# Tuning a minibinder against a Bacteroidota deaminase domain protein

The target is a CMP/dCMP-type deaminase domain-containing protein from Bacteroidota, possibly just one domain of it. The site is a helical stretch near its N-terminus, where leucine and isoleucine side chains lie among charged and polar ones.

Target sequence: MDYDRSMLLRAIKIAADGISNGTGPFGAIIAKEGKILSEAVNRVVINSDPTAHAEVIAIREASSILKSHDLRDCTLYCSCEPCPMCLGAIYWAGITKVVYSCDRYDAAAAGFSDMDIYDEILLEPENRNIKFVRLDNTGGEEVFRKWKSHDGKIPY

Starting minibinder, 87 residues: SRYLDALRELRRKLASAVEAAQRNEISAAEADDRVFEAFDAFLPLLEEIYDNGELTDEEFREMESLAFKSSRRVFILISEHARAQAQ

All structures and outcomes here come from computation, not experiment. Each round mutates the best binder so far, called the baseline, and is compared with it.

## Round 1

Going by the modelling, would I regret ordering Phe68→Arg with Phe75→Ile?

Prediction: Probably; binding gets worse.

Both phenylalanines sit on binder helix 3. Phe68 touches target Arg5, Leu8, Leu9 and Ile12, while Phe75 meets target Leu9 and Lys13. The variant cannot be placed reliably, perhaps because arginine brings charge into a largely nonpolar patch.

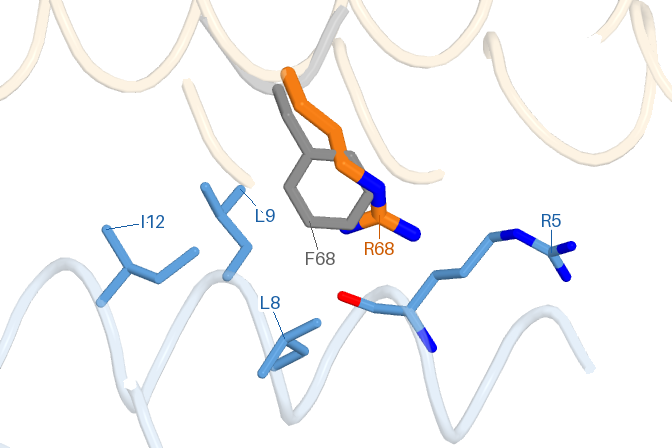
Phe68→Arg overlaid on the baseline pose, with the old side chain gray, the new one orange, and target Arg5, Leu8, Leu9 and Ile12 blue. In every panel, a dashed line is a polar contact in that particular model; the discussion ignores those that don't recur across predictions.

## Round 2

Is modelled binding lower or higher after Phe39→Ile and Ser79→Thr?

Prediction: Lower.

Phe39, on binder helix 2, rests against target Arg5 and Leu9, whereas Ser79, on helix 3, only grazes target Asp17 and Ser20. No dependable pose emerges. Isoleucine may lack the ring's reach, and both new side chains are β-branched, which helices tend to disfavor.

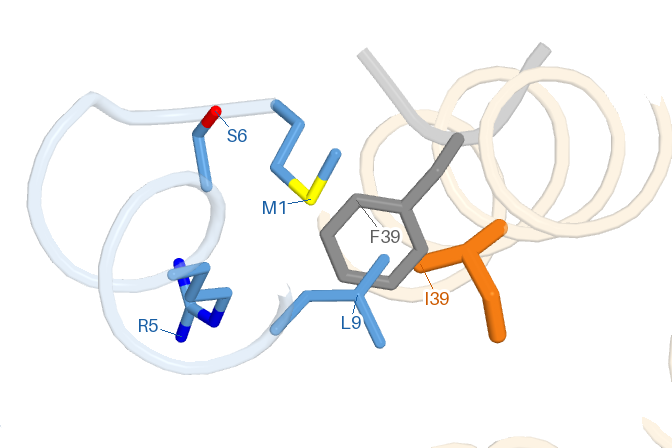
Phe39→Ile beside target Met1, Arg5, Ser6 and Leu9.

## Round 3

Would Phe39→Tyr, Phe60→His and Ser71→Arg be a predicted gain or loss for binding?

Prediction: A loss.

In the baseline, Phe39 and Ser71 both contact target Leu9, and Phe60 skims target Arg5. The variant's placement is uncertain, but a hydroxyl and a bulky charged group may be poor neighbors for that leucine.

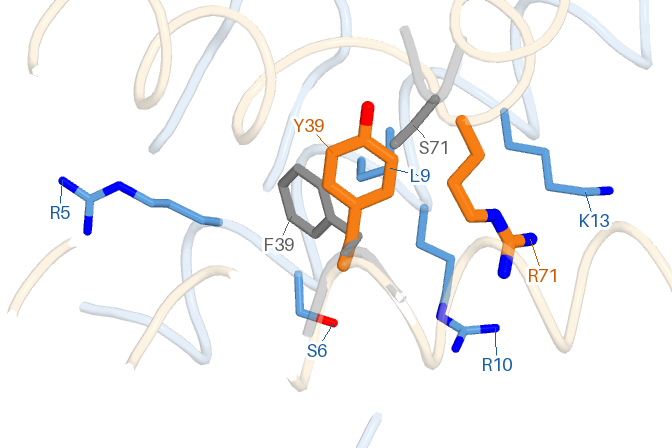
Phe39→Tyr and Ser71→Arg overlaid on the baseline pose near target Arg5, Leu9 and Lys13.

## Round 4

True or false: the variant with Pro44→Lys and Glu47→Asp is expected to bind less tightly than the baseline?

Prediction: False; it binds far more tightly and becomes the baseline.

On binder helix 2, Pro44 leans on target Asp2, while Lys44 finds no lasting partner. Asp47, like the glutamate, forms a salt bridge with target Arg5 and lies near the negative target Asp2. These contacts do not explain the gain, though lysine might offset the local negative charge.

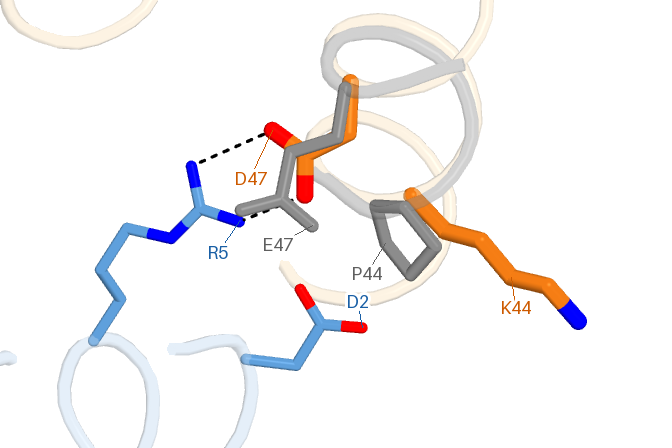
Glu47→Asp and Pro44→Lys with target Asp2 and Arg5.

## Round 5

Should we expect the variant with Phe36→Trp and Arg83→Ser to keep, gain or lose binding?

Prediction: Likely to lose a great deal.

Binder Phe36 lies against target Leu9, Arg10 and Lys13, and binder Arg83 against target Ser20. The variant has no trustworthy pose. Tryptophan may crowd the middle of the site, while serine may be too short to reach its edge.

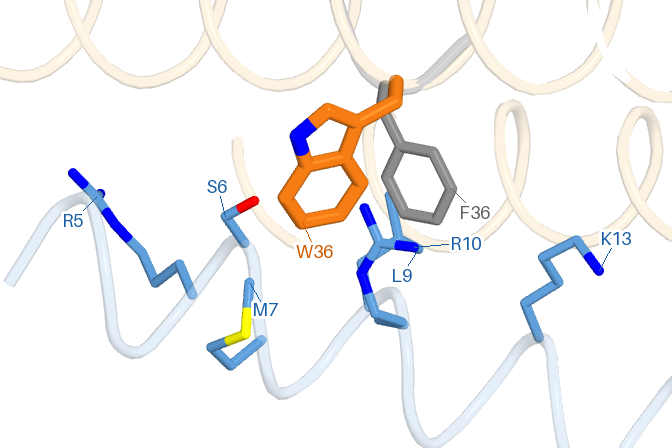
Phe36→Trp overlaid on the baseline pose near target Leu9, Arg10 and Lys13.

## Round 6

In which direction, if any, does computed binding move with Asp32→Glu and Phe75→Tyr?

Prediction: Sharply downward.

Binder Asp32 makes a salt bridge with target Lys13, and binder Phe75 contacts that lysine and target Leu9. The new arrangement is unresolved. A longer acid could misalign the bridge, or tyrosine's hydroxyl could be buried without a partner.

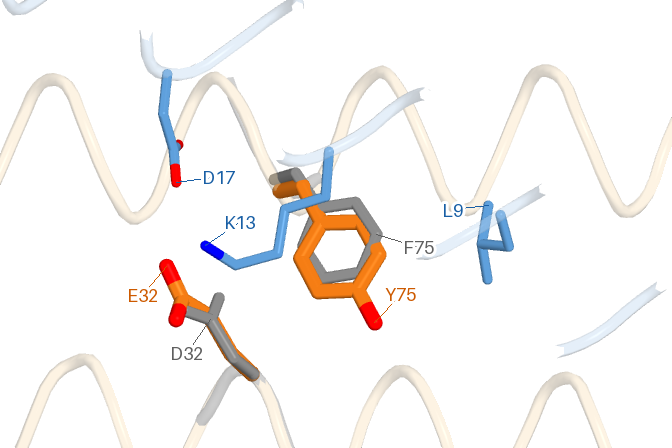
Phe75→Tyr and Asp32→Glu overlaid on the baseline pose near target Leu9, Lys13 and Asp17.

## Round 7

Are Glu64→Asp and Phe75→Leu mutations I would expect to regret, binding-wise?

Prediction: No, binding improves, and both join the baseline.

Binder Asp64 keeps the salt bridge with target Arg5, and Leu75 keeps the packing against target Leu9 and Lys13. Elsewhere, binder Ser79 switches its hydrogen bond from target Ser20 to target Asp17, Asp47 loses its bridge to target Arg5, and Ser71 eases off target Leu9. The shorter side chains may let the binder settle differently.

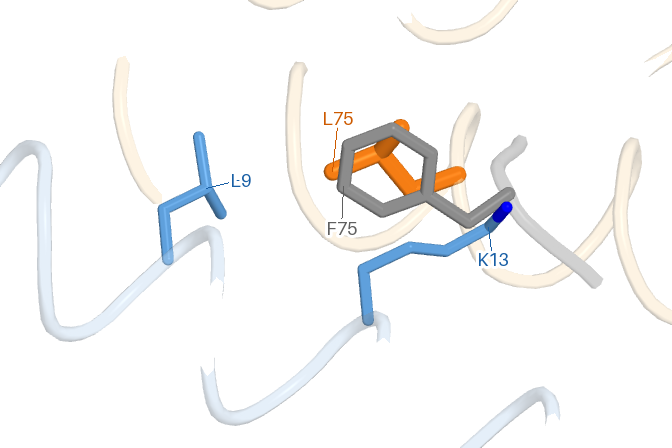
Phe75→Leu beside target Leu9 and Lys13.

## Round 8

After Lys44→Pro, Val74→Ala and Leu75→Phe, is predicted binding lower or higher?

Prediction: Much lower.

Pro44 just brushes target Asp2, Phe75 has the same partners as leucine, and position 74 has no steady target contact either way. Binder Asp47 and Ser71 recover their earlier contacts, but Ser79 loses its bond to target Asp17. This hardly explains so large a drop; alanine may weaken the binder's own packing.

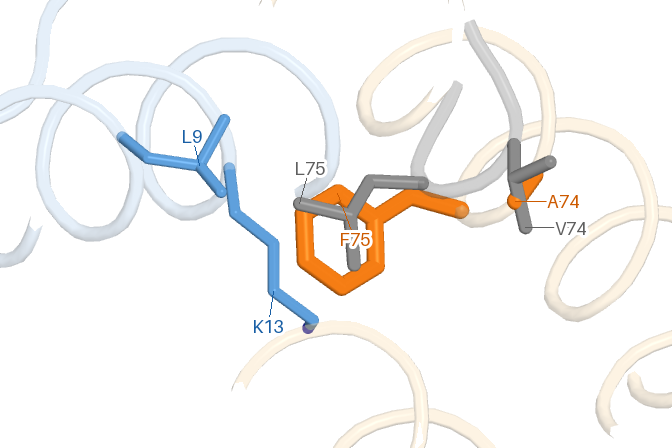
Leu75→Phe and Val74→Ala with target Leu9 and Lys13.

## Round 9

Do Arg72→Phe, Leu75→Trp and Ser79→Tyr add up to a gain or a loss in modelled binding?

Prediction: A large loss.

In the baseline, Arg72 grazes target Leu9 and Ile12, Leu75 meets target Leu9 and Lys13, and Ser79 bonds to target Asp17. No convincing pose remains, suggesting that these rings together overfill the face of binder helix 3.

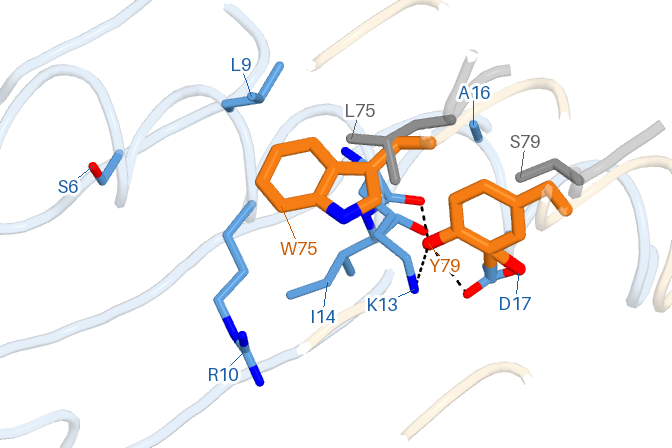
Ser79→Tyr and Leu75→Trp near target Leu9, Lys13, Ala16 and Asp17.

## Round 10

True or false: Phe36→Met, Asp40→Phe and Phe68→Trp together weaken computed binding?

Prediction: True, by a wide margin.

Binder Phe36 and Phe68 both press on target Leu9, and binder Asp40 hydrogen-bonds to target Ser6. Phenylalanine cannot make that bond, and the other mutations may spoil the fit around the leucine. Without a reliable pose, the cause stays open.

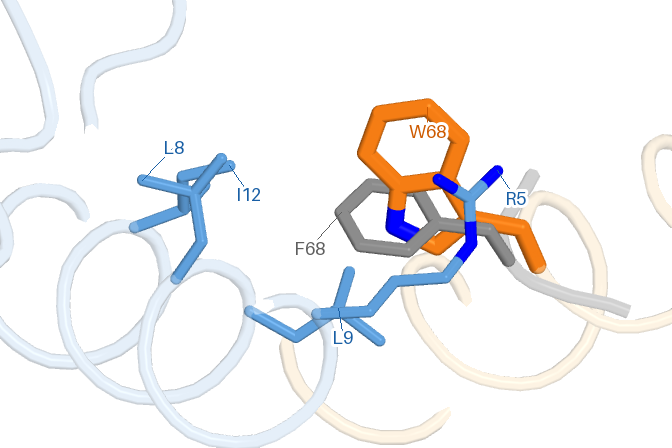
Phe68→Trp with target Arg5, Leu8, Leu9 and Ile12.

## Round 11

Is a variant carrying Lys44→Pro, Asp64→Glu and Arg72→Leu expected to keep, gain or lose binding?

Prediction: Likely to gain, so it becomes the baseline.

Leu72 packs against target Ile12, which arginine scarcely reached. Pro44 again meets target Asp2, and Glu64 holds the bridge to target Arg5. Binder Asp47 regains its own bridge, Ile76 reaches target Ala16, and Phe68 leaves target Ile12. The nonpolar match at position 72 plausibly helps, though it is not tested alone.

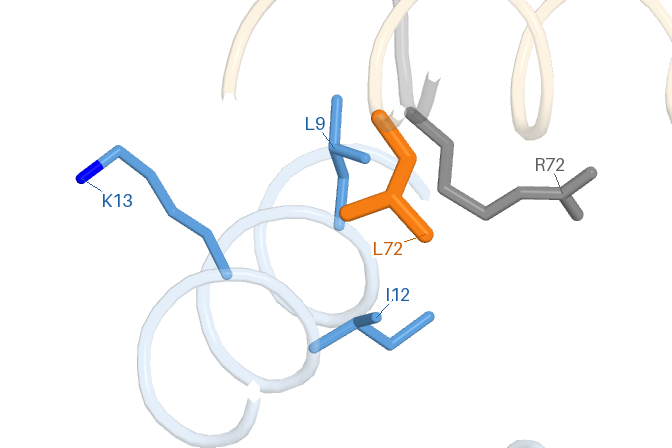
Arg72→Leu beside target Leu9, Ile12 and Lys13.

## Round 12

Which way, if at all, do Phe36→Tyr and Leu75→His shift predicted binding?

Prediction: Steeply downward.

Tyr36 keeps target Leu9 and Arg10 but loses target Lys13, while His75 keeps that lysine and loses the leucine. Binder Ile76 also parts from target Ala16. More polar rings seem ill suited to covering the leucine and the lysine's hydrocarbon stem.

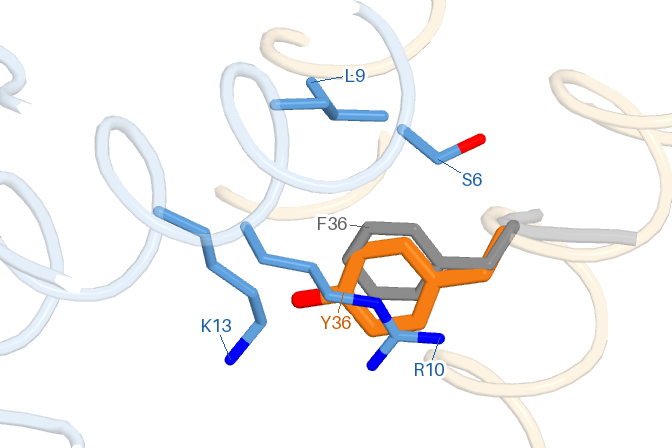
Phe36→Tyr with target Ser6, Leu9, Arg10 and Lys13.

## Round 13

Judging by computed binding, would I regret ordering Leu75→Phe with Arg83→Ala?

Prediction: Not really; binding is about the same, and the baseline stays.

Phe75 retains target Leu9 and Lys13, while Ala83 gives up target Ser20. Binder Asp32 and Phe68 gain packing against target Lys13 and Ile12, respectively, perhaps balancing lost contacts with target Ala16 and Asp17. Since this variant tolerates both Pro44 and Phe75, Val74→Ala becomes the likelier culprit in round 8.

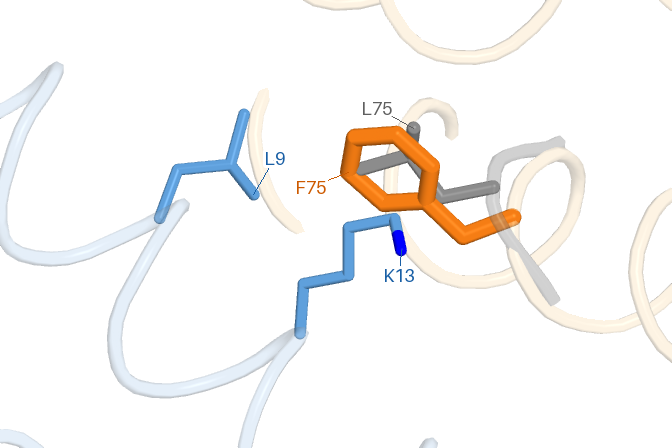
Leu75→Phe beside target Leu9 and Lys13.

## Round 14

Is expected binding lower or higher with Asp47→Tyr, Phe68→Leu and Ser79→Ala?

Prediction: Far lower.

Tyr47 trades the bridge to target Arg5 for packing against target Met1 and Asp2, plus a hydrogen bond to that methionine's backbone. Leu68 only skims the surface, and Ala79 cannot bond to target Asp17. Binder Asp40 gains a bridge to target Arg10 and Leu43 reaches target Asp2, but the additions apparently cannot repay the losses.

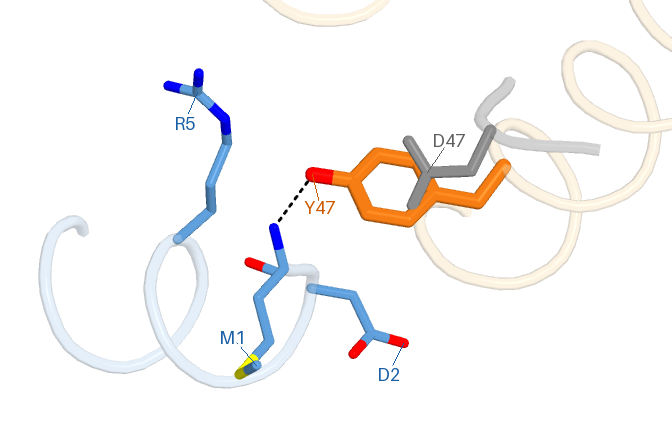
Asp47→Tyr with target Met1, Asp2 and Arg5.

## Round 15

Would Asp40→Tyr with Ser71→Leu be a gain or a loss for predicted binding?

Prediction: A heavy loss.

Binder Asp40 bonds to target Ser6, and binder Ser71 lightly touches target Leu9. The variant cannot be positioned with confidence. Leucine might seem a natural partner for leucine, but both positions may have little room for bulk.

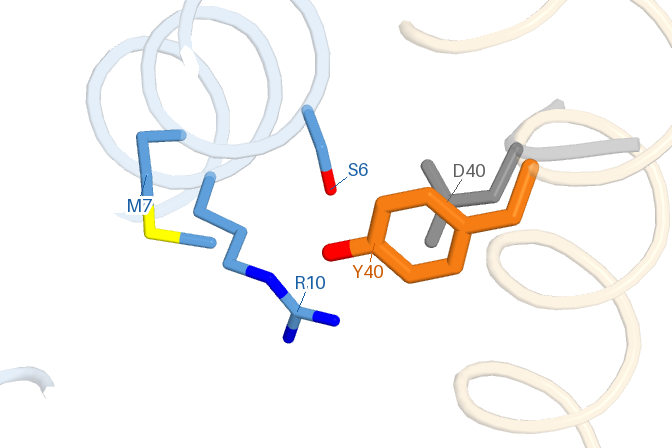
Asp40→Tyr overlaid on the baseline pose near target Ser6, Met7 and Arg10.

## Round 16

True or false: with Asp40→Asn, Ala41→Asp and Leu43→Ala, modelled binding is weaker than the baseline's?

Prediction: True, it is weaker.

Asn40 preserves the hydrogen bond to target Ser6, and position 41 has no stable target contact before or after. Ala43 loses the packing against target Arg5. Binder Phe68 and Leu72 gain contacts, while Ile76 slips off target Ala16. Uncovering the arginine's stem is one plausible cause, and moving the negative charge is another.

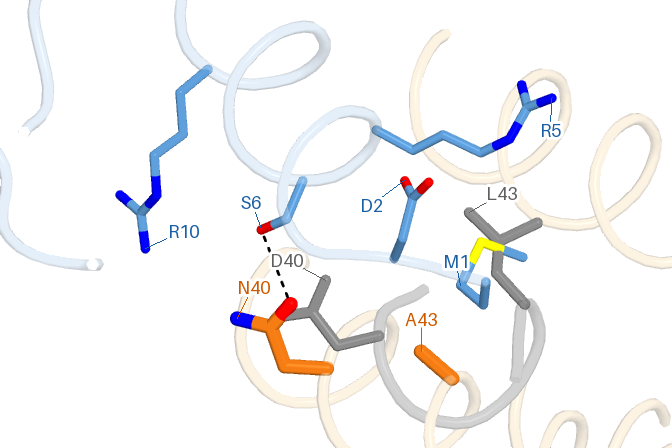
Asp40→Asn and Leu43→Ala near target Asp2, Arg5, Ser6 and Arg10.

## What this target wants

The best design comes from round 11 and is predicted to bind far better than the start. It differs by Glu47→Asp, Arg72→Leu and Phe75→Leu.

Final sequence: SRYLDALRELRRKLASAVEAAQRNEISAAEADDRVFEAFDAFLPLLDEIYDNGELTDEEFREMESLAFKSSLRVLILISEHARAQAQ

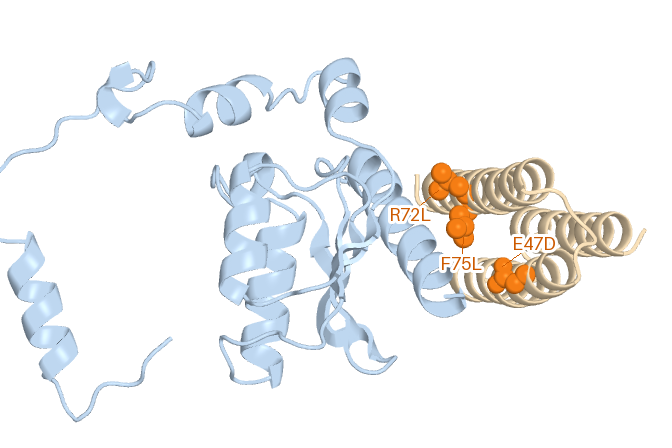
The final complex, with the target pale blue, the binder pale orange and side chains that differ from the start as orange spheres.

Every round combines mutations, so preferences at single positions are inferences. The predictions favor a nonpolar center over target Leu8, Leu9 and Ile12: phenylalanine at binder positions 36, 39 and 68, leucine at 72, and leucine or phenylalanine at 75.

Around that center, they favor acids at binder positions 47 and 64, together with Leu43, to engage target Arg5. Binder Asp32 pairs with target Lys13, Asp40 with target Ser6, and Ser79 with target Asp17.

They disfavor variants that put tryptophan or polar side chains at binder positions 36, 68 or 75, shrink the rings at 39 or 68, add bulk at 40, 71 or 79, or trim Leu43 or Val74 to alanine.